User: The target is an oxidoreductase molybdopterin-binding domain-containing protein from Thermogemmatispora, possibly just one domain of it.

Target sequence: MQQKKEAPQQLSTLPSHPLGDAAEEIKRKLRICGCVAHTLELEVADLAHLPRQTWQAPFSCEEGWTVPALTWEGWRLCSLLDLARPLPTARAVAVCSGGYTVWLTLEEAGQALLCDRLNSAPLSREHGAPWRLLVPGGKCYTSVKWVDTLLISETVGVSTAEEIARQRLEAR

Starting nanobody, numbered sequentially along the chain: DVQLQESGGGLVQAGGSLRLSCAASGSISRFYMLGWWRQAPGKEREFVARILLLDDVSLADSVKGRFTISIDSAENTLALQMNRLKPEDTAVYYCFAILTPNYWGQGTQVTVSS

Structure prediction before any mutation:
Amino acid sequence: MQQKKEAPQQLSTLPSHPLGDAAEEIKRKLRICGCVAHTLELEVADLAHLPRQTWQAPFSCEEGWTVPALTWEGWRLCSLLDLARPLPTARAVAVCSGGYTVWLTLEEAGQALLCDRLNSAPLSREHGAPWRLLVPGGKCYTSVKWVDTLLISETVGVSTAEEIARQRLEAR
Amino acid sequence: DVQLQESGGGLVQAGGSLRLSCAASGSISRFYMLGWWRQAPGKEREFVARILLLDDVSLADSVKGRFTISIDSAENTLALQMNRLKPEDTAVYYCFAILTPNYWGQGTQVTVSS
Repeated sequence: MQQKKEAPQQLSTLPSHPLGDAAEEIKRKLRICGCVAHTLELEVADLAHLPRQTWQAPFSCEEGWTVPALTWEGWRLCSLLDLARPLPTARAVAVCSGGYTVWLTLEEAGQALLCDRLNSAPLSREHGAPWRLLVPGGKCYTSVKWVDTLLISETVGVSTAEEIARQRLEAR
Repeated sequence: DVQLQESGGGLVQAGGSLRLSCAASGSISRFYMLGWWRQAPGKEREFVARILLLDDVSLADSVKGRFTISIDSAENTLALQMNRLKPEDTAVYYCFAILTPNYWGQGTQVTVSS
């Protein structure tokens, strides 16, 4: 789904397309939890009051695609994590959309953004609204769409996104 | 190390029900996230259901209304109740947990005959 390939859907993925929509709440809530002093549940309005960050760069995929420079706007991931006051033993975060996860070390999280705008417009649902993870220099599958949870942990886990990407390569 | 053991799979007619269980070493309540994924032959492993922090449930759209995920306190297990099964639900079902790191069970086969 949010795995590159614009619409390689087929099918596949998930969860997401037509069905979902649910439009239910999720679309509007972000939970920050785990190895933290304060478990938080934030809504879109709660994020609107936080300092913004903009990042610009060409979006390139290892498969040879390059999209012209994109302008992403949102929040530094580490600033969101800090609201929950990670415990001294915290080392990593799982960025989740339902069961789909990408693990980052806290150092990597310091370079990442949680975005809600692209090219000066609100992010569309198809591009991951309300929130999409941007990891500079990361592989395509690390840009998690429809983020609903930031789970802070003492150790780095294995990303389910990476497992799915490997299975897809092997299955073809 | 954490060990996860699934049970309850088998053969069932379409329209029928099965209940899967997953036992973990130690208390099931220690995990941040528990859930189920499934994989049919030739397809990618796909999300089925999860519980976050023991109370926040998310289900894949394809199983909403038919499957229920829960913690069975008496048995100290994660459960997946699967009702109104369809041939498309045929897959190996895997238990999944996040504590540190992620853990997967060995899988249990569910076959739904038409």

Reply: All structures and binding outcomes here are computer predictions, not measurements.

User: The first trial is L53→Y in the binder's CDR2. What does the leucine touch, and what happens?

Reply: The starting design has no reliable pose, so L53 has no known partners. Predicted affinity is lower with tyrosine, and the start remains the reference. The variant's pose is uncertain too, so contacts offer no explanation.

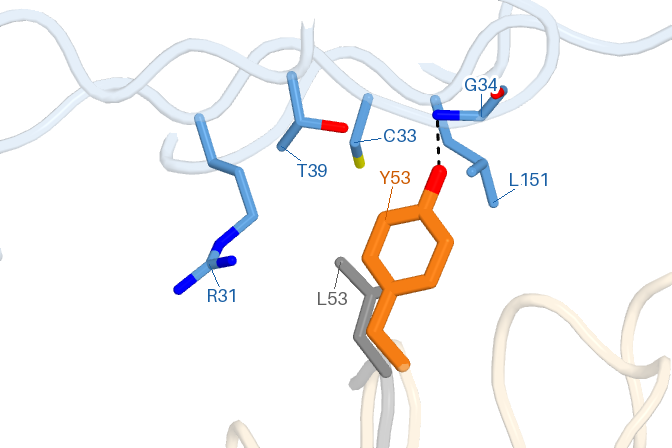
L53→Y near target R31, C33 and L151, with the old side chain gray, the new one orange and target residues blue. Throughout, dashed lines are the polar contacts of just the one model drawn; the text goes by what most predictions agree on, which may be fewer bonds.

User: What about its CDR2 neighbor, L52→R?

Reply: The contacts of L52 are likewise unknown. Arginine is expected to hurt, so the reference stays. It puts a charge in place of a hydrophobic group, but with neither design placed reliably, the cause is unclear.

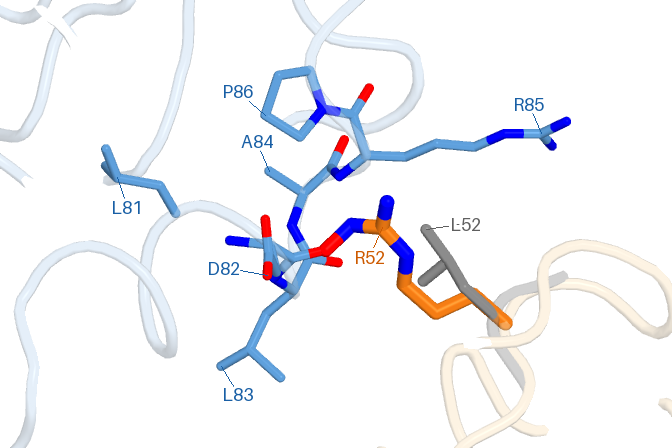
L52→R with target L81 through P86, the old binder laid onto the new pose.

User: And L52→I, at the same position?

Reply: Predicted binding is stronger, and this design becomes the reference. A credible pose emerges, with I52 resting against target strand residues T149 and L151. Isoleucine is as hydrophobic as leucine but branches closer to the backbone, a shape that may fit this surface better.

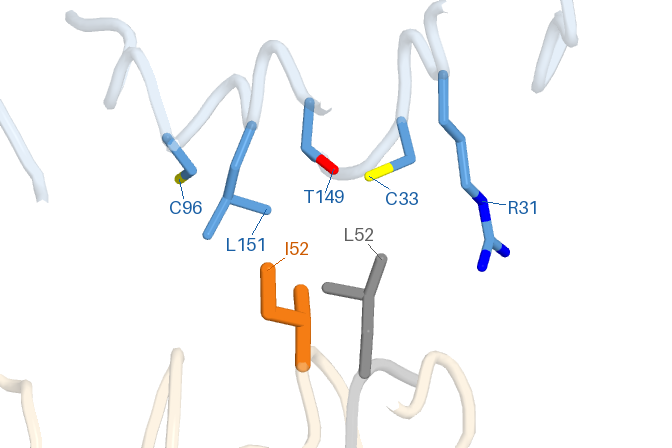
L52→I with target R31, C33, C96, T149 and L151.

User: What does N102→G do in CDR3?

Reply: Binder N102 lies against target loop residue V158 and hydrogen-bonds to its backbone, as well as to E163 on a helix. With glycine, predicted affinity is far lower, and the substitution is dropped. The pose becomes uncertain, probably because glycine has no side chain to make those bonds and also loosens the loop.

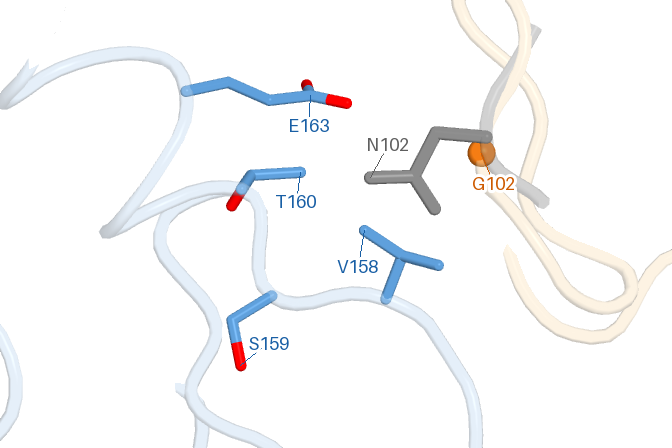
N102→G with target V158, T160 and E163, the variant laid onto the earlier design's pose.

User: How does Y32→N fare in CDR1?

Reply: The binder's tyrosine sits against target strand residues L151 and S153. Asparagine weakens predicted binding, leaving the reference unchanged. The variant has no dependable pose; a small polar amide likely cannot cover the leucine as an aromatic ring does.

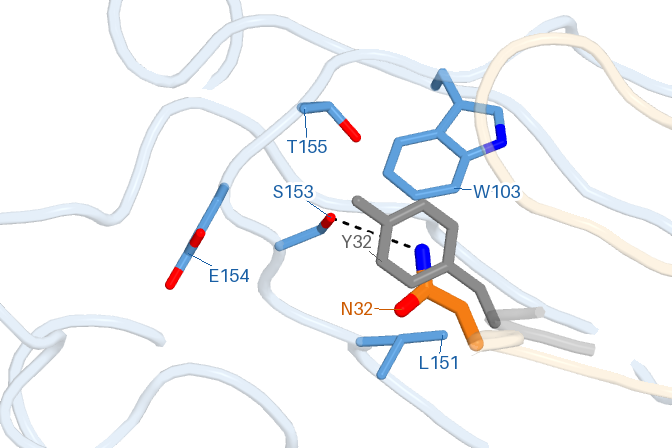
Y32→N with target W103, L151, S153 and T155.

User: Next come two together, D55→Q in CDR2 and L99→R in CDR3. What happens?

Reply: Binder D55 forms a salt bridge with target R31, while L99 makes no lasting contact. The pair is expected to help, and both substitutions enter the reference. Q55 gives up the salt bridge without finding a steady partner, and R99 only grazes target E154. Attraction between those opposite charges may contribute, but the contacts explain little, and neither substitution can be credited alone.

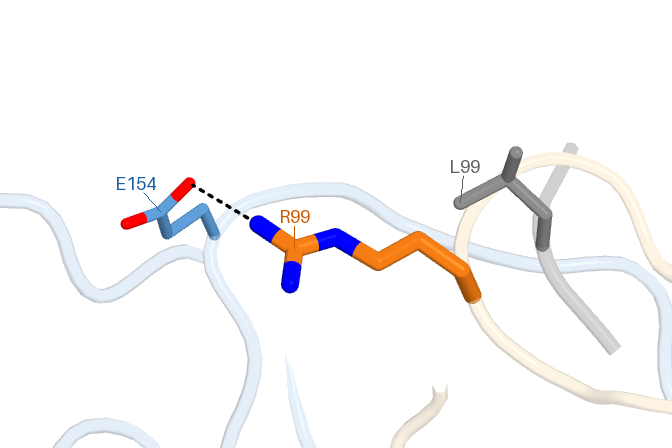
L99→R with target E154.

User: What about R50→G in CDR2 with N102→Y?

Reply: Binder R50 lies against target G98, hydrogen-bonds to its backbone and forms a salt bridge with D148. N102 bonds to the target's V158 backbone and E163. Predicted binding is much weaker, and neither substitution is kept. No trustworthy pose remains. Glycine removes the charge and tyrosine replaces a compact amide with a bulky ring, so either could be responsible.

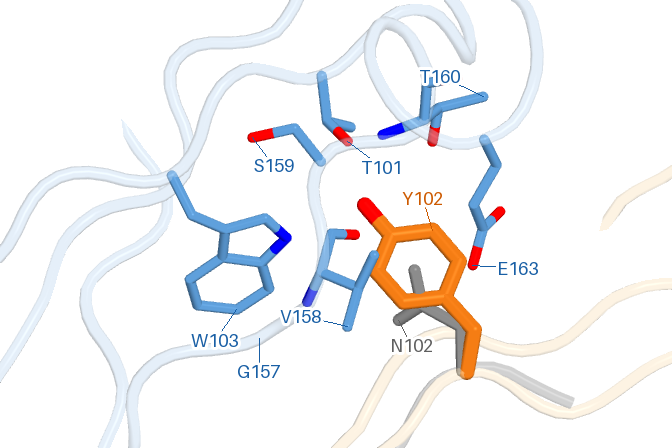
N102→Y with target W103, V158, T160 and E163, the variant laid onto the earlier design's pose.

User: And M33→V in CDR1 with N102→L?

Reply: Binder M33 brushes target C96, G98, G99 and T101, while N102 makes the same hydrogen bonds as before. Predicted affinity is far lower, so the reference stands. The model cannot place this variant reliably. Leucine is close to asparagine in size but its side chain cannot hydrogen-bond, a plausible cause, though the valine may contribute too.

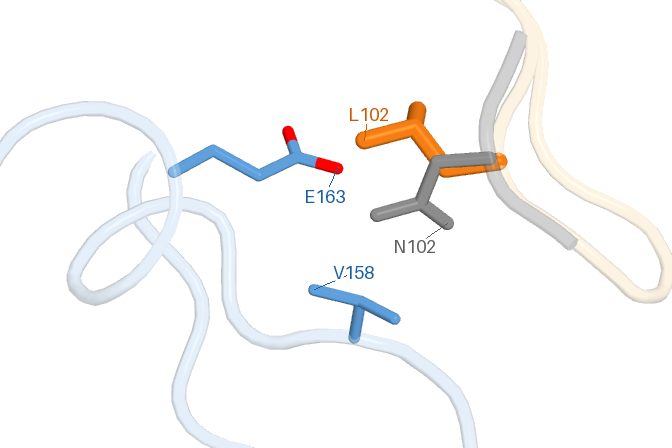
N102→L with target V158 and E163, the variant laid onto the earlier design's pose.

User: What does Y32→P do?

Reply: It replaces the binder ring that covers target L151 and S153. Proline is expected to hurt badly and is not carried forward. The pose is no longer dependable. Proline offers much less surface than tyrosine and constrains the backbone, which may also distort CDR1.

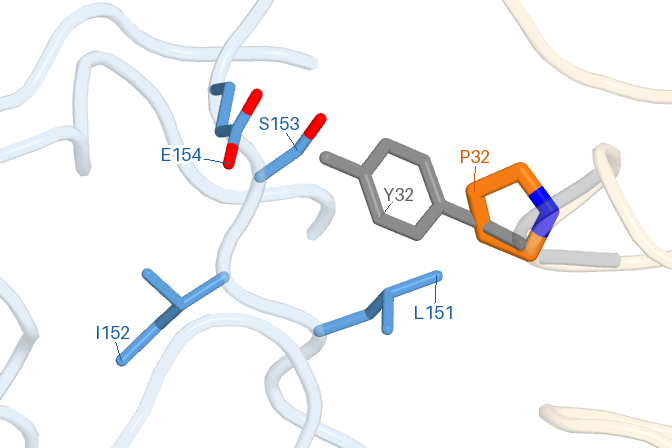
Y32→P with target L151, I152, S153 and E154.

User: How about Y32→K together with L53→I in CDR2?

Reply: Binder Y32 meets target L151 and S153, and L53 now has an identifiable partner, target C33. The pair makes predicted binding much weaker and is discarded. The pose is unresolved. Losing the ring is a likely cause, given the other substitutions at 32, but the effect of I53 cannot be separated.

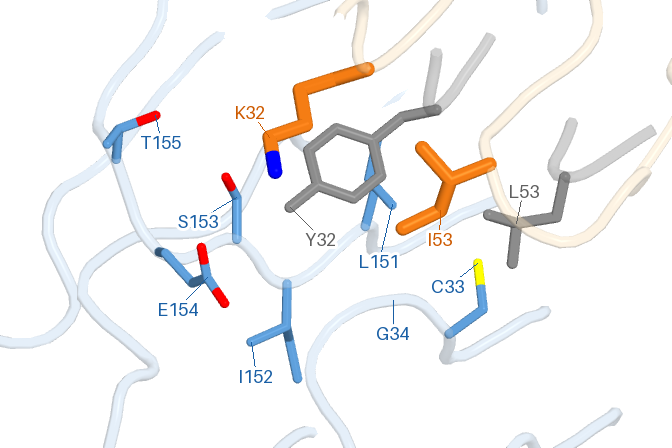
Y32→K and L53→I with target C33, L151, S153 and E154.

User: And Y32→R with S58→L in CDR2?

Reply: Besides the tyrosine over target L151 and S153, this changes a binder serine that lightly touches target G98 and D148. Predicted affinity is much lower, and the reference holds. Again no clear pose emerges. A flexible, charged arginine probably replaces the ring poorly, and leucine might crowd the region around D148.

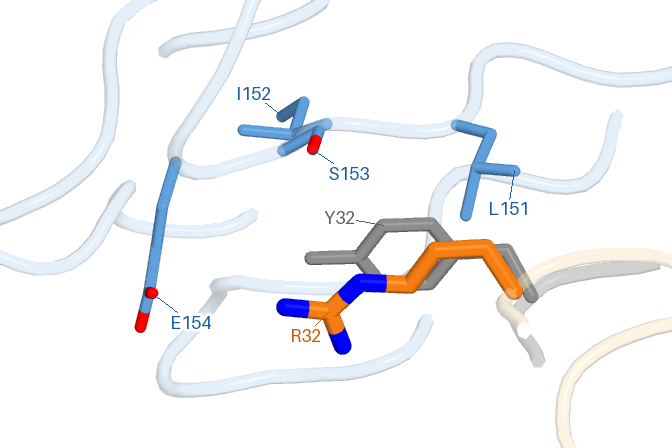
Y32→R with target L151, I152, S153 and E154.

User: What happens with R50→S alone?

Reply: The binder's arginine links the backbone of target G98 with the carboxylate of D148. Serine is expected to hurt greatly, so arginine stays. The variant cannot be placed with confidence. Serine is short and neutral, and presumably can neither span those partners nor balance the aspartate's charge.

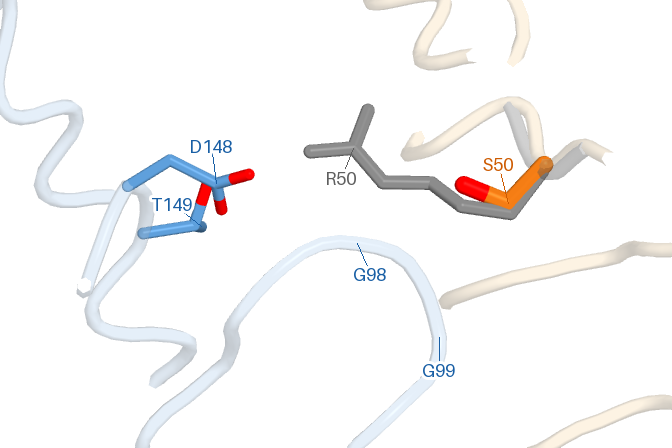
R50→S with target G98, G99, D148 and T149, the variant laid onto the earlier design's pose.

User: What about I98→M in CDR3?

Reply: Binder I98 rests against target W103. With methionine, predicted affinity is far higher, making this the new reference. M98 keeps the tryptophan contact and also reaches target T101, while binder R50 gains a hydrogen bond to target T149. The longer, unbranched side chain probably lies better across this strand and may let the wider interface settle.

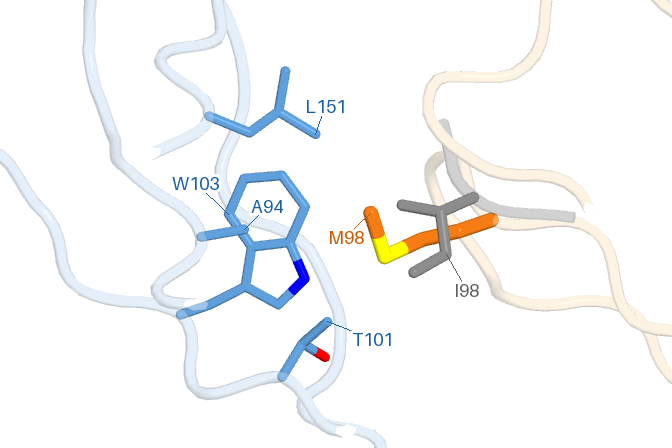
I98→M with target A94, T101, W103 and L151.

User: On that reference, what do R50→S and S58→T do together?

Reply: Binder R50 now engages target G98, D148 and T149, and S58 skims G98 and D148. Predicted binding is far weaker, and both substitutions are dropped. The pose becomes unreliable. R50→S alone did similar damage earlier, so losing arginine is probably enough to explain this, and the threonine's own effect is unknown.

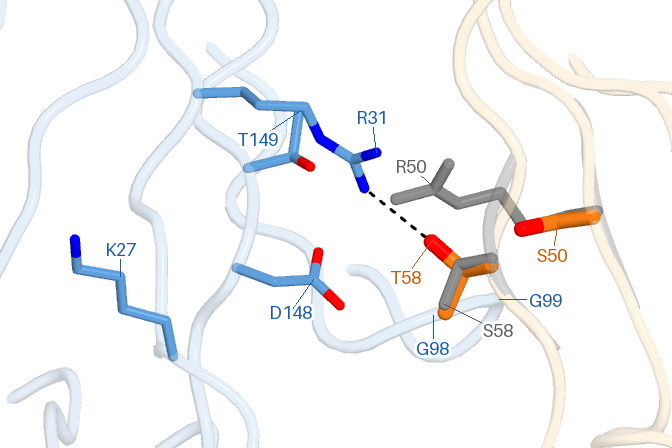
R50→S and S58→T with target R31, G98, D148 and T149.

User: How does T100→I fare in CDR3?

Reply: Binder T100 hydrogen-bonds to the backbone of target V156. Isoleucine lowers predicted affinity sharply, so the reference keeps threonine. I100 nestles against target loop residues T155, V156 and G157, but the hydrogen bond is gone. Both side chains branch near the backbone, yet only threonine has a hydroxyl, which suggests that the polar bond is worth more here than added nonpolar contact.

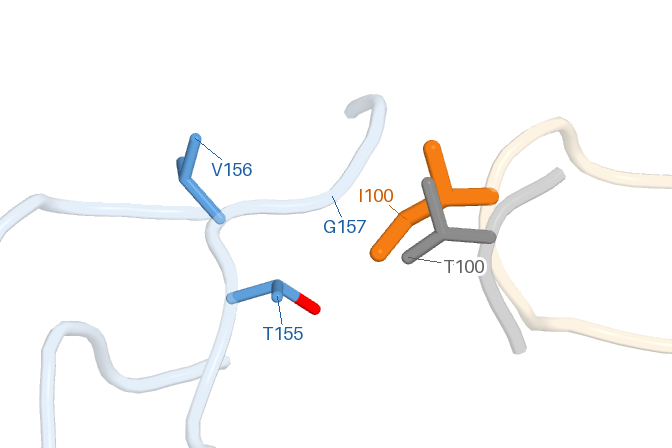
T100→I with target T155, V156 and G157.

User: Which design is best overall?

Reply: The one carrying L52→I, D55→Q, L99→R and I98→M. Its predicted binding is far stronger than the start's, and its interface is modelled with confidence.

Final sequence: DVQLQESGGGLVQAGGSLRLSCAASGSISRFYMLGWWRQAPGKEREFVARIILLQDVSLADSVKGRFTISIDSAENTLALQMNRLKPEDTAVYYCFAMRTPNYWGQGTQVTVSS

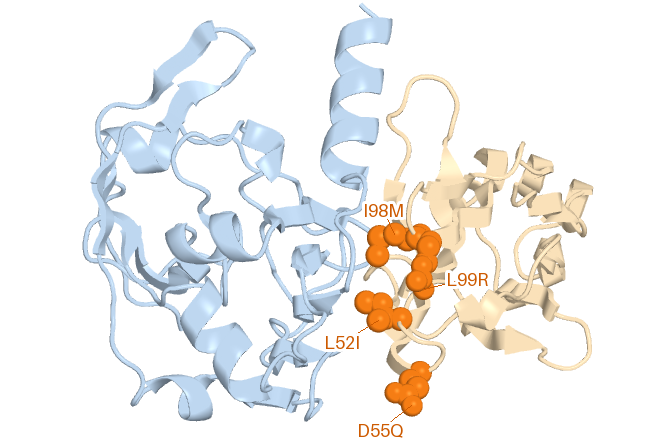
The whole final complex, with the target pale blue, the binder pale orange and side chains that differ from the start as orange spheres.

User: What does this target want from a binder?

Reply: The predictions favor hydrophobic cover over the target's strands, surrounded by well-placed polar bonds. Binder I52 covers target T149 and L151, and a flexible M98 spans T101 and W103. Position 32 favors tyrosine, which in the final design lies against target W103, L151 and S153 and hydrogen-bonds to T155.

Among the polar positions, binder 50 favors a long, positive arginine that reaches target G98, D148 and T149. Binder T100 and N102 supply compact hydrogen-bonding groups for the target backbone at V156 and V158, with N102 also engaging E163.

Other modelled contacts go untested. Binder W37 and F47 sit against target G99 and Y100, F96 meets T160, and W104 hydrogen-bonds to E163. Binder E44, D56 and D61 form salt bridges with target R168, R31 and R125, respectively.

The predictions argue against replacing the ring at binder 32 with a small or charged residue, shortening R50, or removing the hydrogen-bonding groups at 100 and 102. They also disfavor arginine at 52 and tyrosine at 53, though both were tried only before a reliable pose emerged.